Scientist: How does an antibody grip a helical surface where greasy side chains lie among charged ones? It has to cover the former without stranding the latter away from water. The target is a chemoreceptor zinc-binding domain-containing protein from Aquitalea.

Target sequence: MNLEDALLLHFEMKLELRMAMLEGRKLDCAQIADACSCELGRWLQEEGRTNCAQYAAYLQLVENHRQFHLEAARVAELINQGQFDAASEALAVGPSRYSQLSSAVGSGIAELRKRLFQQFSH

Starting antibody Fv: VH: EVQLVESGGGLVQPGGSLRLSCAASGFTVKYGWMNWVRQAPGKGLEWVGEIFSFSAGSTTHYAESVKGRFTISRDDSKNSLYLQMNSLKTEDTAVYYCARMLIDMDSPFGGFGGFDPWGQGTTVTVSS VL: DIVMTQTPLSLSVTPGQPASISCKSSQSLLFRDGNNPLNWVLQKPGQSPQRLIYEASNRASGVPDRFSGSGSGTDFTLKISRVEAEDVGVYYCMQDLKGYTFGQGTKLEIK

A model of the two together, with the target as the first chain:
């Protein structure tokens, strides 16, 4: 997996939450909370750790990614409880914790992609 | 550059089968939200079905008009999408497009960014 | 299923004049986070469809600013401020809230 695909995967979480709300479908909150089970999480534990552990941006991304999955799972629990107004507010752009963590993860992925490109280019 | 190329169209009799292929380049189909859309001669666009990205569970959904007869699959090793069409009817005569649904990574609201790219299409003719 | 209804189904426009195409959904597309999952697609003669507008009002890359999308909920509009010869083709609206449903298309021709 490359980090451009990781950016794509990162942004699709909100779409999955939105679609579940609209369909009335239940979500697996424990699976969503597990940052280690997604493709980015596995990359961070394996190739990311080997090649990027010297960068502060890597450590920050690992923690922000973990927190992002916990916040996504909290929103999923609201959805499962039928609290759609609260879930929609939790996903709102701006002050929401979801949006702040999403932005921090996206920025972290972009920074690591840049450093890996420089590393391979000599 | 991102590109989709369909193939496998042709002439087939009612009740027959045909398998369409869509080869992708410039992006990884495994993580794409991939779709088939068709257009009957002189008619508008009609969504046929989709396969979700791998991270979204690779689930498939179909238009009611093709459900049970058509199957979408993905071969990640070949970076390709397939449409298996069985029990074909004259009403299935169309140009078939594959298309990727974009994720809008710049939207403050999130969402889909529309179909891009579309392939050039492959023609399926079902007639006796 | 969400039904998308376009009006008119056909337009003839003098070059340089404005054009407007309406799209109405059978149920509100407005999501509570403010998203309107409504797209406009153009198919020029003999070509594959191409993306024009997404999220009701966002122009796709390379789309001229004479194209604008507006609307919310159930009522959406595509406007072309000054029609040019290259704008001929069929315009489709499409919703992406629940599955994907196209309108019937609006054929734009030059008078």
């Amino acid at each position: 997996m490359n980090l451009e695909d990781a950016l794509l995967l990162h942004f699709e979480m909100k779409l999955e939450l939105r679609m579940a709300m609209l369909e009335g479908r239940k979500l697996d909150c424990a699976q969503i909370a597990d940052a280690c089970s997604c493709e980015l999480g596995r990359w961070l534990q394996e190739e990311g750790r080997t090649n990027c552990a010297q960068y502060a941006a890597y450590l920050q991304l690992v923690e922000n990614h973990r927190q992002f999955h916990l916040e996504a799972a909290r929103v999923a629990e609201l959805i499962n409880q039928g609290q759609f107004d609260a879930a929609s507010e939790a996903l709102a752009v701006g002050p929401s914790r979801y949006s702040q963590l999403s932005s921090a993860v996206g920025s972290g992925i972009a920074e690591l992609r840049k450093r890996l490109f420089q590393q391979f280019s000599h | 550059e991102v590109q989709l190329v369909e193939s496998g169209g042709g002439l087939v009799q009612p009740g027959g089968s045909l398998r369409l292929s869509c080869a992708a380049s410039g992006f990884t189909v495994k993580y794409g939200w991939m779709n088939w859309v068709r257009q009957a001669p002189g008619k508008g666009l009609e969504w046929v079905g989709e396969i979700f990205s791998f991270s979204a569970g690779s689930t498939t959904h179909y238009a009611e008009s093709v459900k049970g007869r058509f199957t979408i699959s993905r071969d990640d090793s070949k970076n390709s999408l397939y449409l298996q069409m069985n029990s074909l009817k004259t009403e299935d005569t169309a140009v078939y497009y594959c298309a990727r649904m974009l994720i809008d990574m710049d939207s403050p609201f999130g969402g889909f960014g529309g179909f891009d790219p579309w392939g050039q299409g492959t023609t399926v003719t079902v007639s006796s | 299923d969400i039904v998308m209804t376009q009006t008119p189904l056909s337009l003839s426009v003098t070059p340089g004049q404005p054009a407007s195409i309406s799209c109405k959904s059978s149920q509100s597309l407005l999501f509570r986070d403010g998203n309107n999952p409504l797209n406009w697609v153009l198919q020029k003669p003999g070509q594959s469809p191409q993306r024009l507008i997404y999220e009701a009002s966002n122009r796709a890359s390379g789309v001229p600013d004479r194209f604008s999308g507006s609307g919310s909920g159930t009522d959406f509009t595509l406007k072309i401020s000054r029609v040019e010869a290259e704008d001929v083709g069929v315009y489709y609206c499409m919703q992406d809230l629940k599955g994907y449903t196209f309108g019937q298309g609006t054929k734009l021709e030059i008078k």

Colleague: Every structure and binding outcome here is computed, not measured. Numbering is sequential along each chain, with binder residues marked VH or VL and target residues left unmarked.

Scientist: VL N35 hydrogen-bonds to target R18. Is the binder weaker or stronger with VL N35T?

Colleague: Neither, by prediction, so the start remains our template, the best design so far. Threonine only grazes R18 and V93, while VH P108 and VH F109 find new contacts around S99, S102 and S103, perhaps offsetting the lost bond.

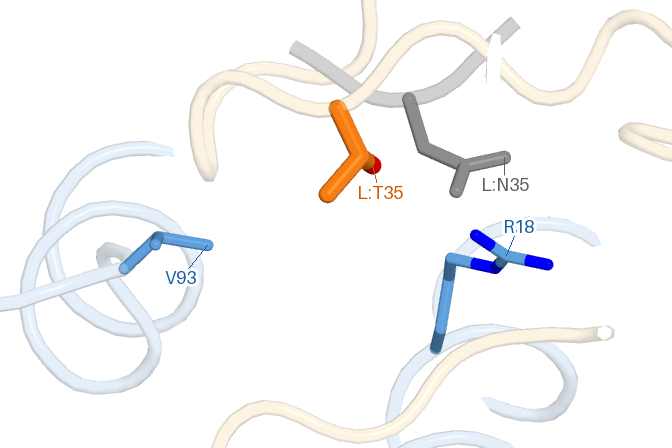
VL N35T beside target R18 and V93, with the old side chain gray, the new one orange and target residues blue. Only one of the repeated predictions is pictured each time, with dashes for its possible hydrogen bonds; the text counts only contacts that most of the models share.

Scientist: VH F54 grazes E39, and VL P37 has no steady target contact. Is VH F54K + VL P37F a favourable change?

Colleague: Yes, predicted favourable, and it becomes the template. The lysine still only brushes E39, but the new phenylalanine rests against R18. The VH G110 backbone gains a hydrogen bond to R18, while VH F109 loses its bond to K14. Better engagement of R18 may explain the gain, though neither substitution is tested alone.

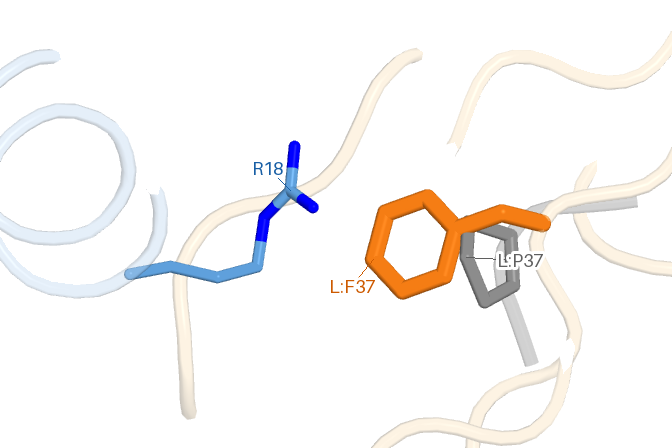
VL P37F beside target R18.

Scientist: VH M105 nestles against L7, L8 and F11, while VL R32 salt-bridges D85 and touches S88. After VH M105N + VL R32P, how well does this candidate bind?

Colleague: Probably far less well, and no reliable pose emerges. Asparagine is short and polar for that hydrophobic patch, and proline cannot keep the salt bridge. Either could be responsible.

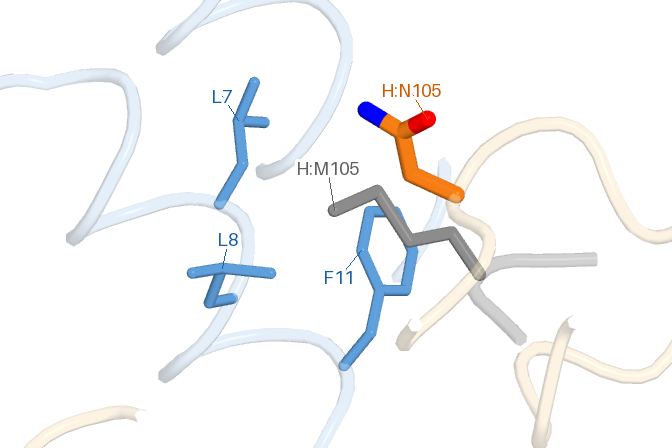
VH M105N beside target L7, L8 and F11.

Scientist: VH W33 hydrogen-bonds to E12 and lies against E12 and L15; VL L97 touches L22. Is VH W33V + VL L97I predicted to be the better binder?

Colleague: No, predicted worse, with its placement uncertain. Valine lacks both the indole's breadth and its hydrogen-bond donor, a plausible cost, though the isoleucine may contribute.

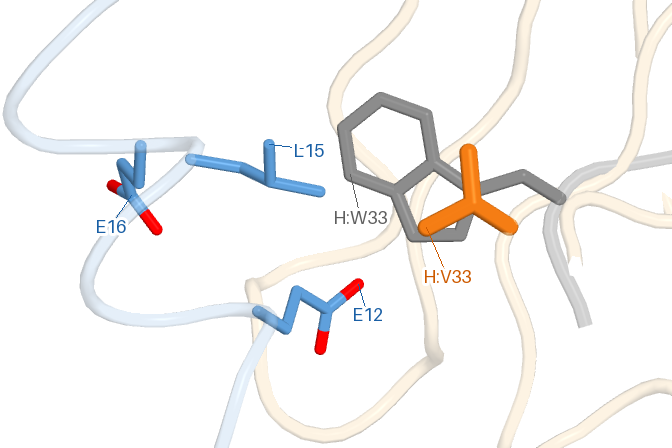
VH W33V beside target E12, L15 and E16.

Scientist: VH G111, in CDR-H3, just brushes L15. Weaker or stronger with VH G111W?

Colleague: Much weaker, the prediction says, without a dependable structure. The loop may need glycine's backbone freedom, or simply lack room for a large ring.

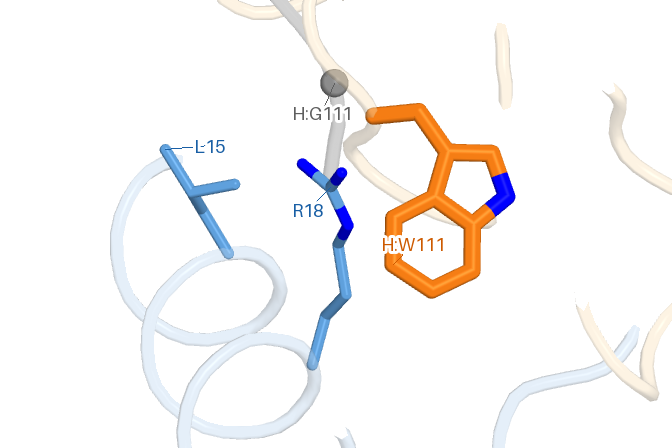
VH G111W beside target L15 and R18.

Scientist: VH A56 skims E12 and E16, and VH F109 leans on L91. Does VH A56G + VH F109M favour binding?

Colleague: No, it is modelled as strongly unfavourable, and its contacts cannot be assigned. Glycine might loosen CDR-H2, while methionine replaces a rigid ring with a flexible chain. Their effects cannot be separated.

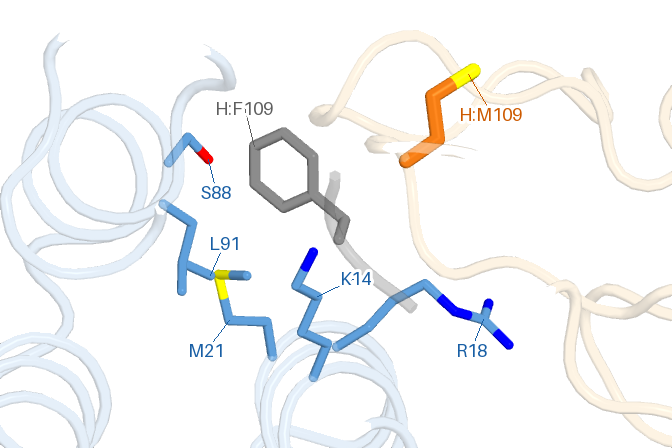
VH F109M laid onto the template's pose, near target K14, R18, M21, S88 and L91.

Scientist: VL R32, in CDR-L1, pairs with D85 and touches S88. How does binding fare after VL R32W alone?

Colleague: It is expected to weaken, and the pose is unresolved. Tryptophan offers bulk but no positive charge, which suggests that the pairing with D85 matters.

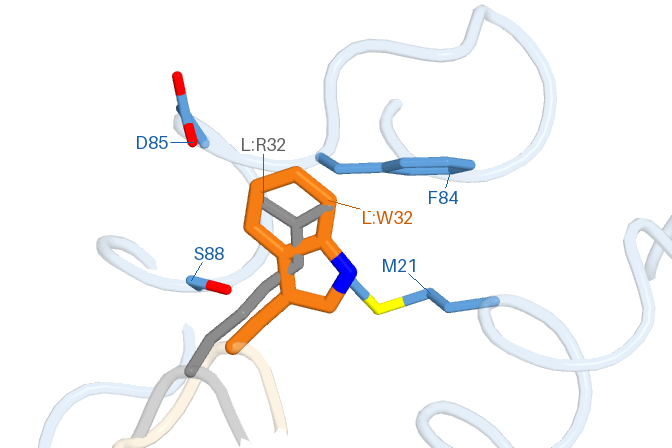
VL R32W beside target M21, F84, D85 and S88.

Scientist: VH K30 lightly touches E39, and VH F109 rests on L91. Is VH K30Y + VH F109A predicted to bind better?

Colleague: No, far worse, with no trustworthy pose. A positive charge near E39 and a ring in CDR-H3 disappear together. Both candidates lacking that ring fare badly, but each carries another substitution.

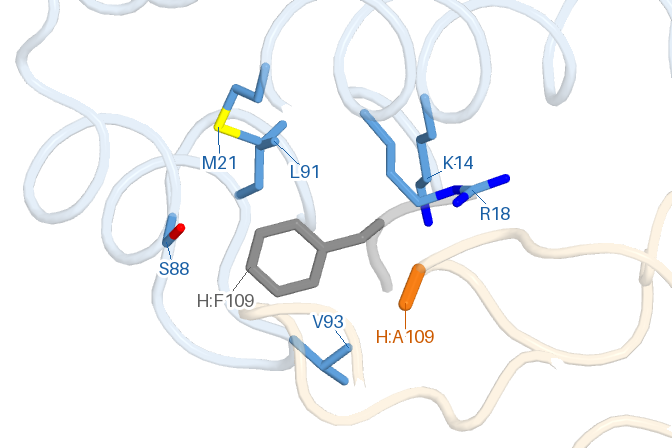
VH F109A laid onto the template's pose, near target K14, R18, M21, S88, L91 and V93.

Scientist: VH A56 grazes E12 and E16, and VH G111 grazes L15. Weaker or stronger with VH A56H + VH G111Y?

Colleague: Predicted weaker, with the contacts uncertain. Both substitutions enlarge small residues, so crowding is plausible and would fit the result for VH G111W.

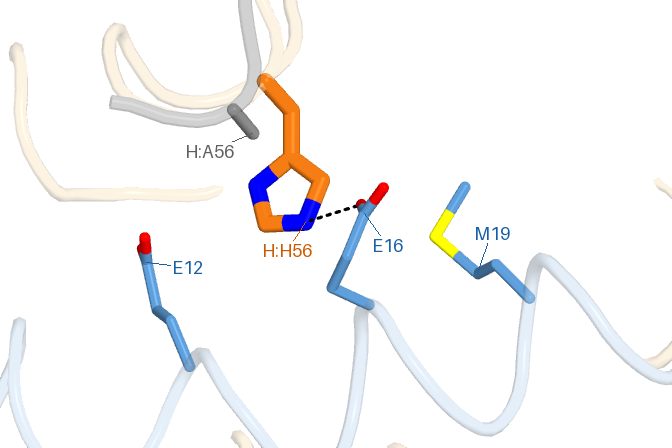
VH A56H beside target E12, E16 and M19.

Scientist: VH S53 hydrogen-bonds to E12, and VH M105 covers L7, L8 and F11. Is VH S53R + VH M105I favourable?

Colleague: No, the prediction is very unfavourable and gives no settled pose. Arginine complements glutamate's charge but may not fit where serine does. Branched isoleucine, although hydrophobic, may also miss methionine's reach.

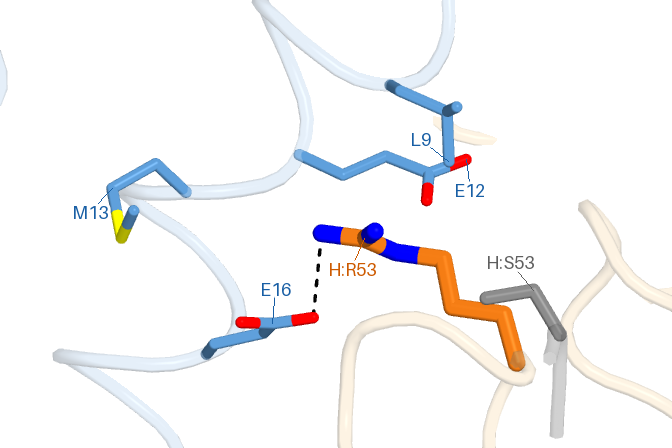
VH S53R beside target L9, E12, M13 and E16.

Scientist: In the current template, VL N35 has no steady target contact, and VL L97 meets L22. After VL N35G + VL L97M, how well does it bind?

Colleague: Probably far better, and this candidate becomes the template. Methionine keeps the L22 contact, glycine just reaches R18, and VL F37 shifts from R18 to L22. Added flexibility may let the VL loops settle around L22, but the credit belongs to the pair.

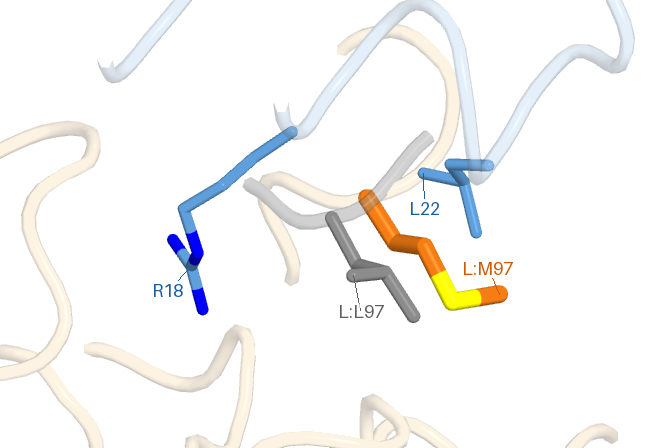
VL L97M beside target R18 and L22.

Scientist: VH Y31, in CDR-H1, lies against M1, D5 and E39 and hydrogen-bonds to E39. Is VH Y31N predicted to be the better binder?

Colleague: No, predicted much worse, without a reliable placement. Asparagine can form hydrogen bonds, but probably cannot span the surface that tyrosine covers.

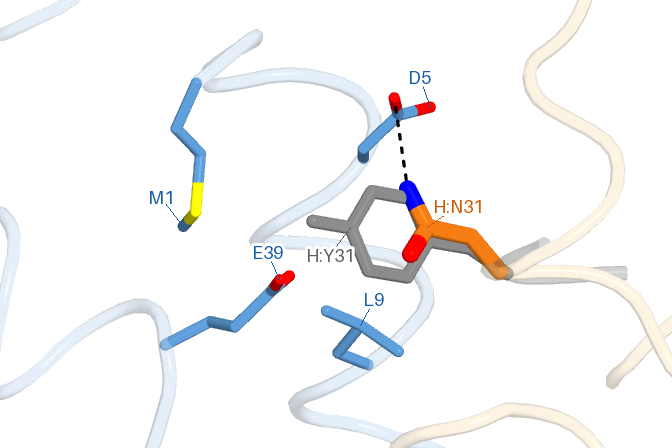
VH Y31N beside target M1, D5, L9 and E39.

Scientist: VH S55, in CDR-H2, hydrogen-bonds to E12. Weaker or stronger with VH S55A?

Colleague: Far weaker, as modelled. Alanine only skims L9 and E12, and VL R32 loses its contact with S88. The substitution removes just a hydroxyl, so its bond to E12 appears important: a carboxylate is costly to cover without enough donors.

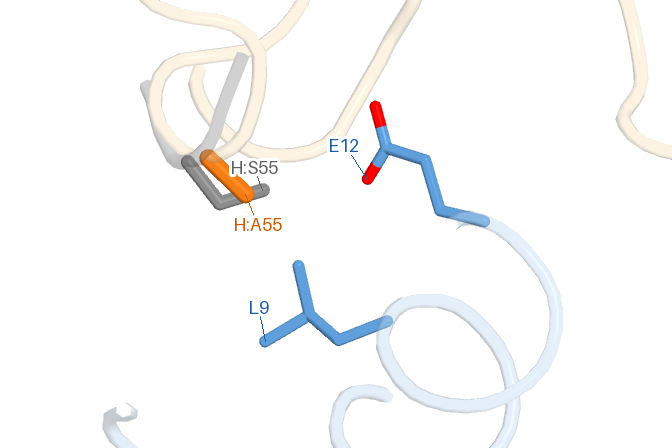
VH S55A beside target L9 and E12.

Scientist: VH Y31 contacts M1, D5 and E39, whereas VH G114 has no steady target contact. Is VH Y31D + VH G114P a favourable change?

Colleague: No, it is computed to be highly unfavourable, with no clear pose. Aspartate removes the ring and brings negative charge near D5 and E39, while proline could distort CDR-H3. Given VH Y31N, losing the tyrosine might be enough.

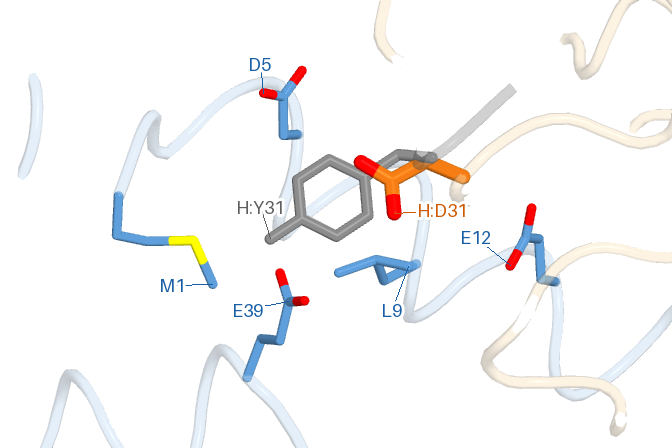
VH Y31D beside target M1, D5, L9, E12 and E39.

Scientist: VH P108 makes a backbone hydrogen bond to K14, and VH F112 sits against L15. How well does the candidate with VH P108Q + VH F112W bind?

Colleague: Probably about as well as before, so the template stays. Glutamine keeps the backbone bond and touches V93, tryptophan stays on L15, and VL F37 reaches M19. Preserving the existing interactions may explain the tolerance.

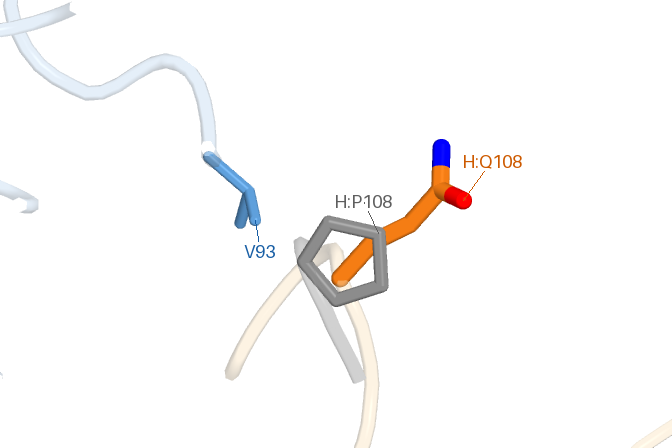
VH P108Q beside target V93.

Scientist: VH F52, in CDR-H2, makes no lasting contact with the target. Is VH F52R predicted to bind better?

Colleague: Yes, predicted better, and it joins the template. Arginine forms a salt bridge with E23, which apparently outweighs its proximity to positive R25. Elsewhere, VH K30 pairs with E39 and VH F112 reaches M19, while VH W33 loses its packing against E12 and VH F109 loses a backbone bond to R18.

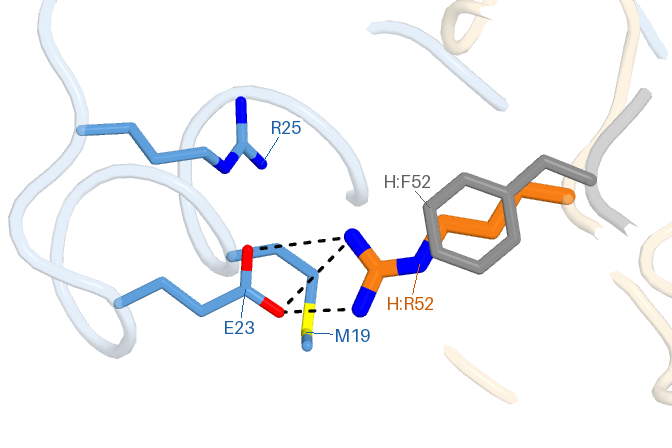
VH F52R beside target M19, E23 and R25.

Scientist: VH W33 hydrogen-bonds to E12 and covers L15; VL F31 lies against R18, M21 and L22. Weaker or stronger with VH W33H + VL F31Y?

Colleague: Predicted weaker. Histidine keeps the E12 bond but loses L15, and tyrosine keeps M21 and L22 but loses R18. Reduced packing at either position could account for it.

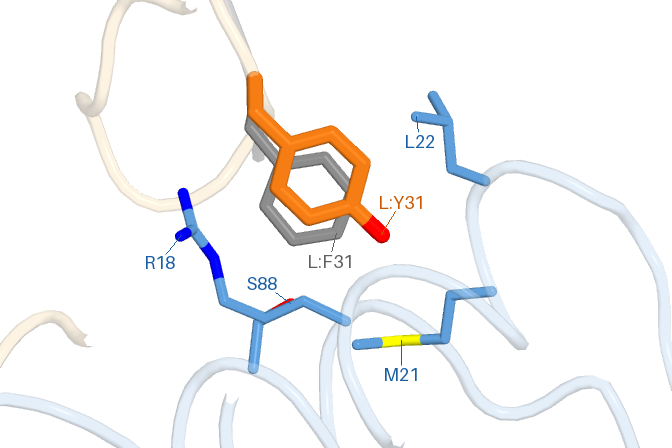
VL F31Y beside target R18, M21, L22 and S88.

Scientist: Which candidate ranks highest overall?

Colleague: The one carrying VH F52R + VH F54K + VL N35G + VL P37F + VL L97M. It is predicted to bind far better than the start, with a confidently modelled interface.

Its sequence: VH: EVQLVESGGGLVQPGGSLRLSCAASGFTVKYGWMNWVRQAPGKGLEWVGEIRSKSAGSTTHYAESVKGRFTISRDDSKNSLYLQMNSLKTEDTAVYYCARMLIDMDSPFGGFGGFDPWGQGTTVTVSS VL: DIVMTQTPLSLSVTPGQPASISCKSSQSLLFRDGGNFLNWVLQKPGQSPQRLIYEASNRASGVPDRFSGSGSGTDFTLKISRVEAEDVGVYYCMQDMKGYTFGQGTKLEIK

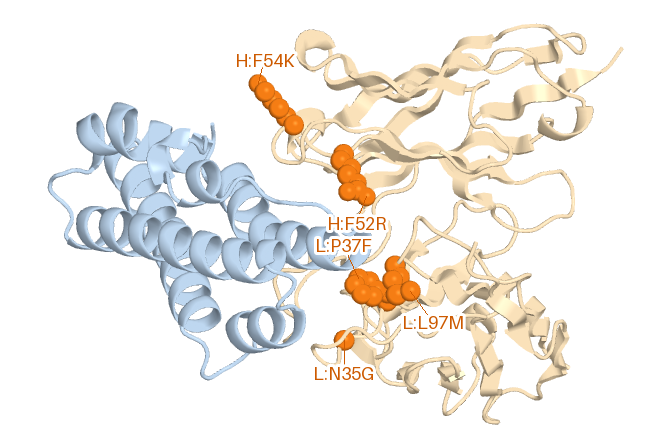
The whole final complex, with the target pale blue, the binder pale orange and side chains that differ from the start as orange spheres.

Scientist: What does this target want from a binder?

Colleague: The predictions favour hydrogen-bond donors around E12, supplied by VH W33, VH S53 and VH S55, and a broad ring at VH Y31. They favour hydrophobic cover along the helix: VH I103 and VH M105 around F11, VH F112 over L15 and M19, and VL F31, VL F37 and VL M97 around L22. Charges are best matched, with VH R52 facing E23 and VL R32 facing D85. The final model also pairs VH K30 with E39, and VL D33 and VL E55 with R18.

Single substitutions give the clearest support for VH Y31, VH R52, VH S55, VH G111 and VL R32; the rest depends on paired changes or modelled contacts. The predictions argue against stripping donors from E12, giving up the D85 salt bridge, shrinking the contacting aromatic rings, or putting a bulky side chain at VH G111.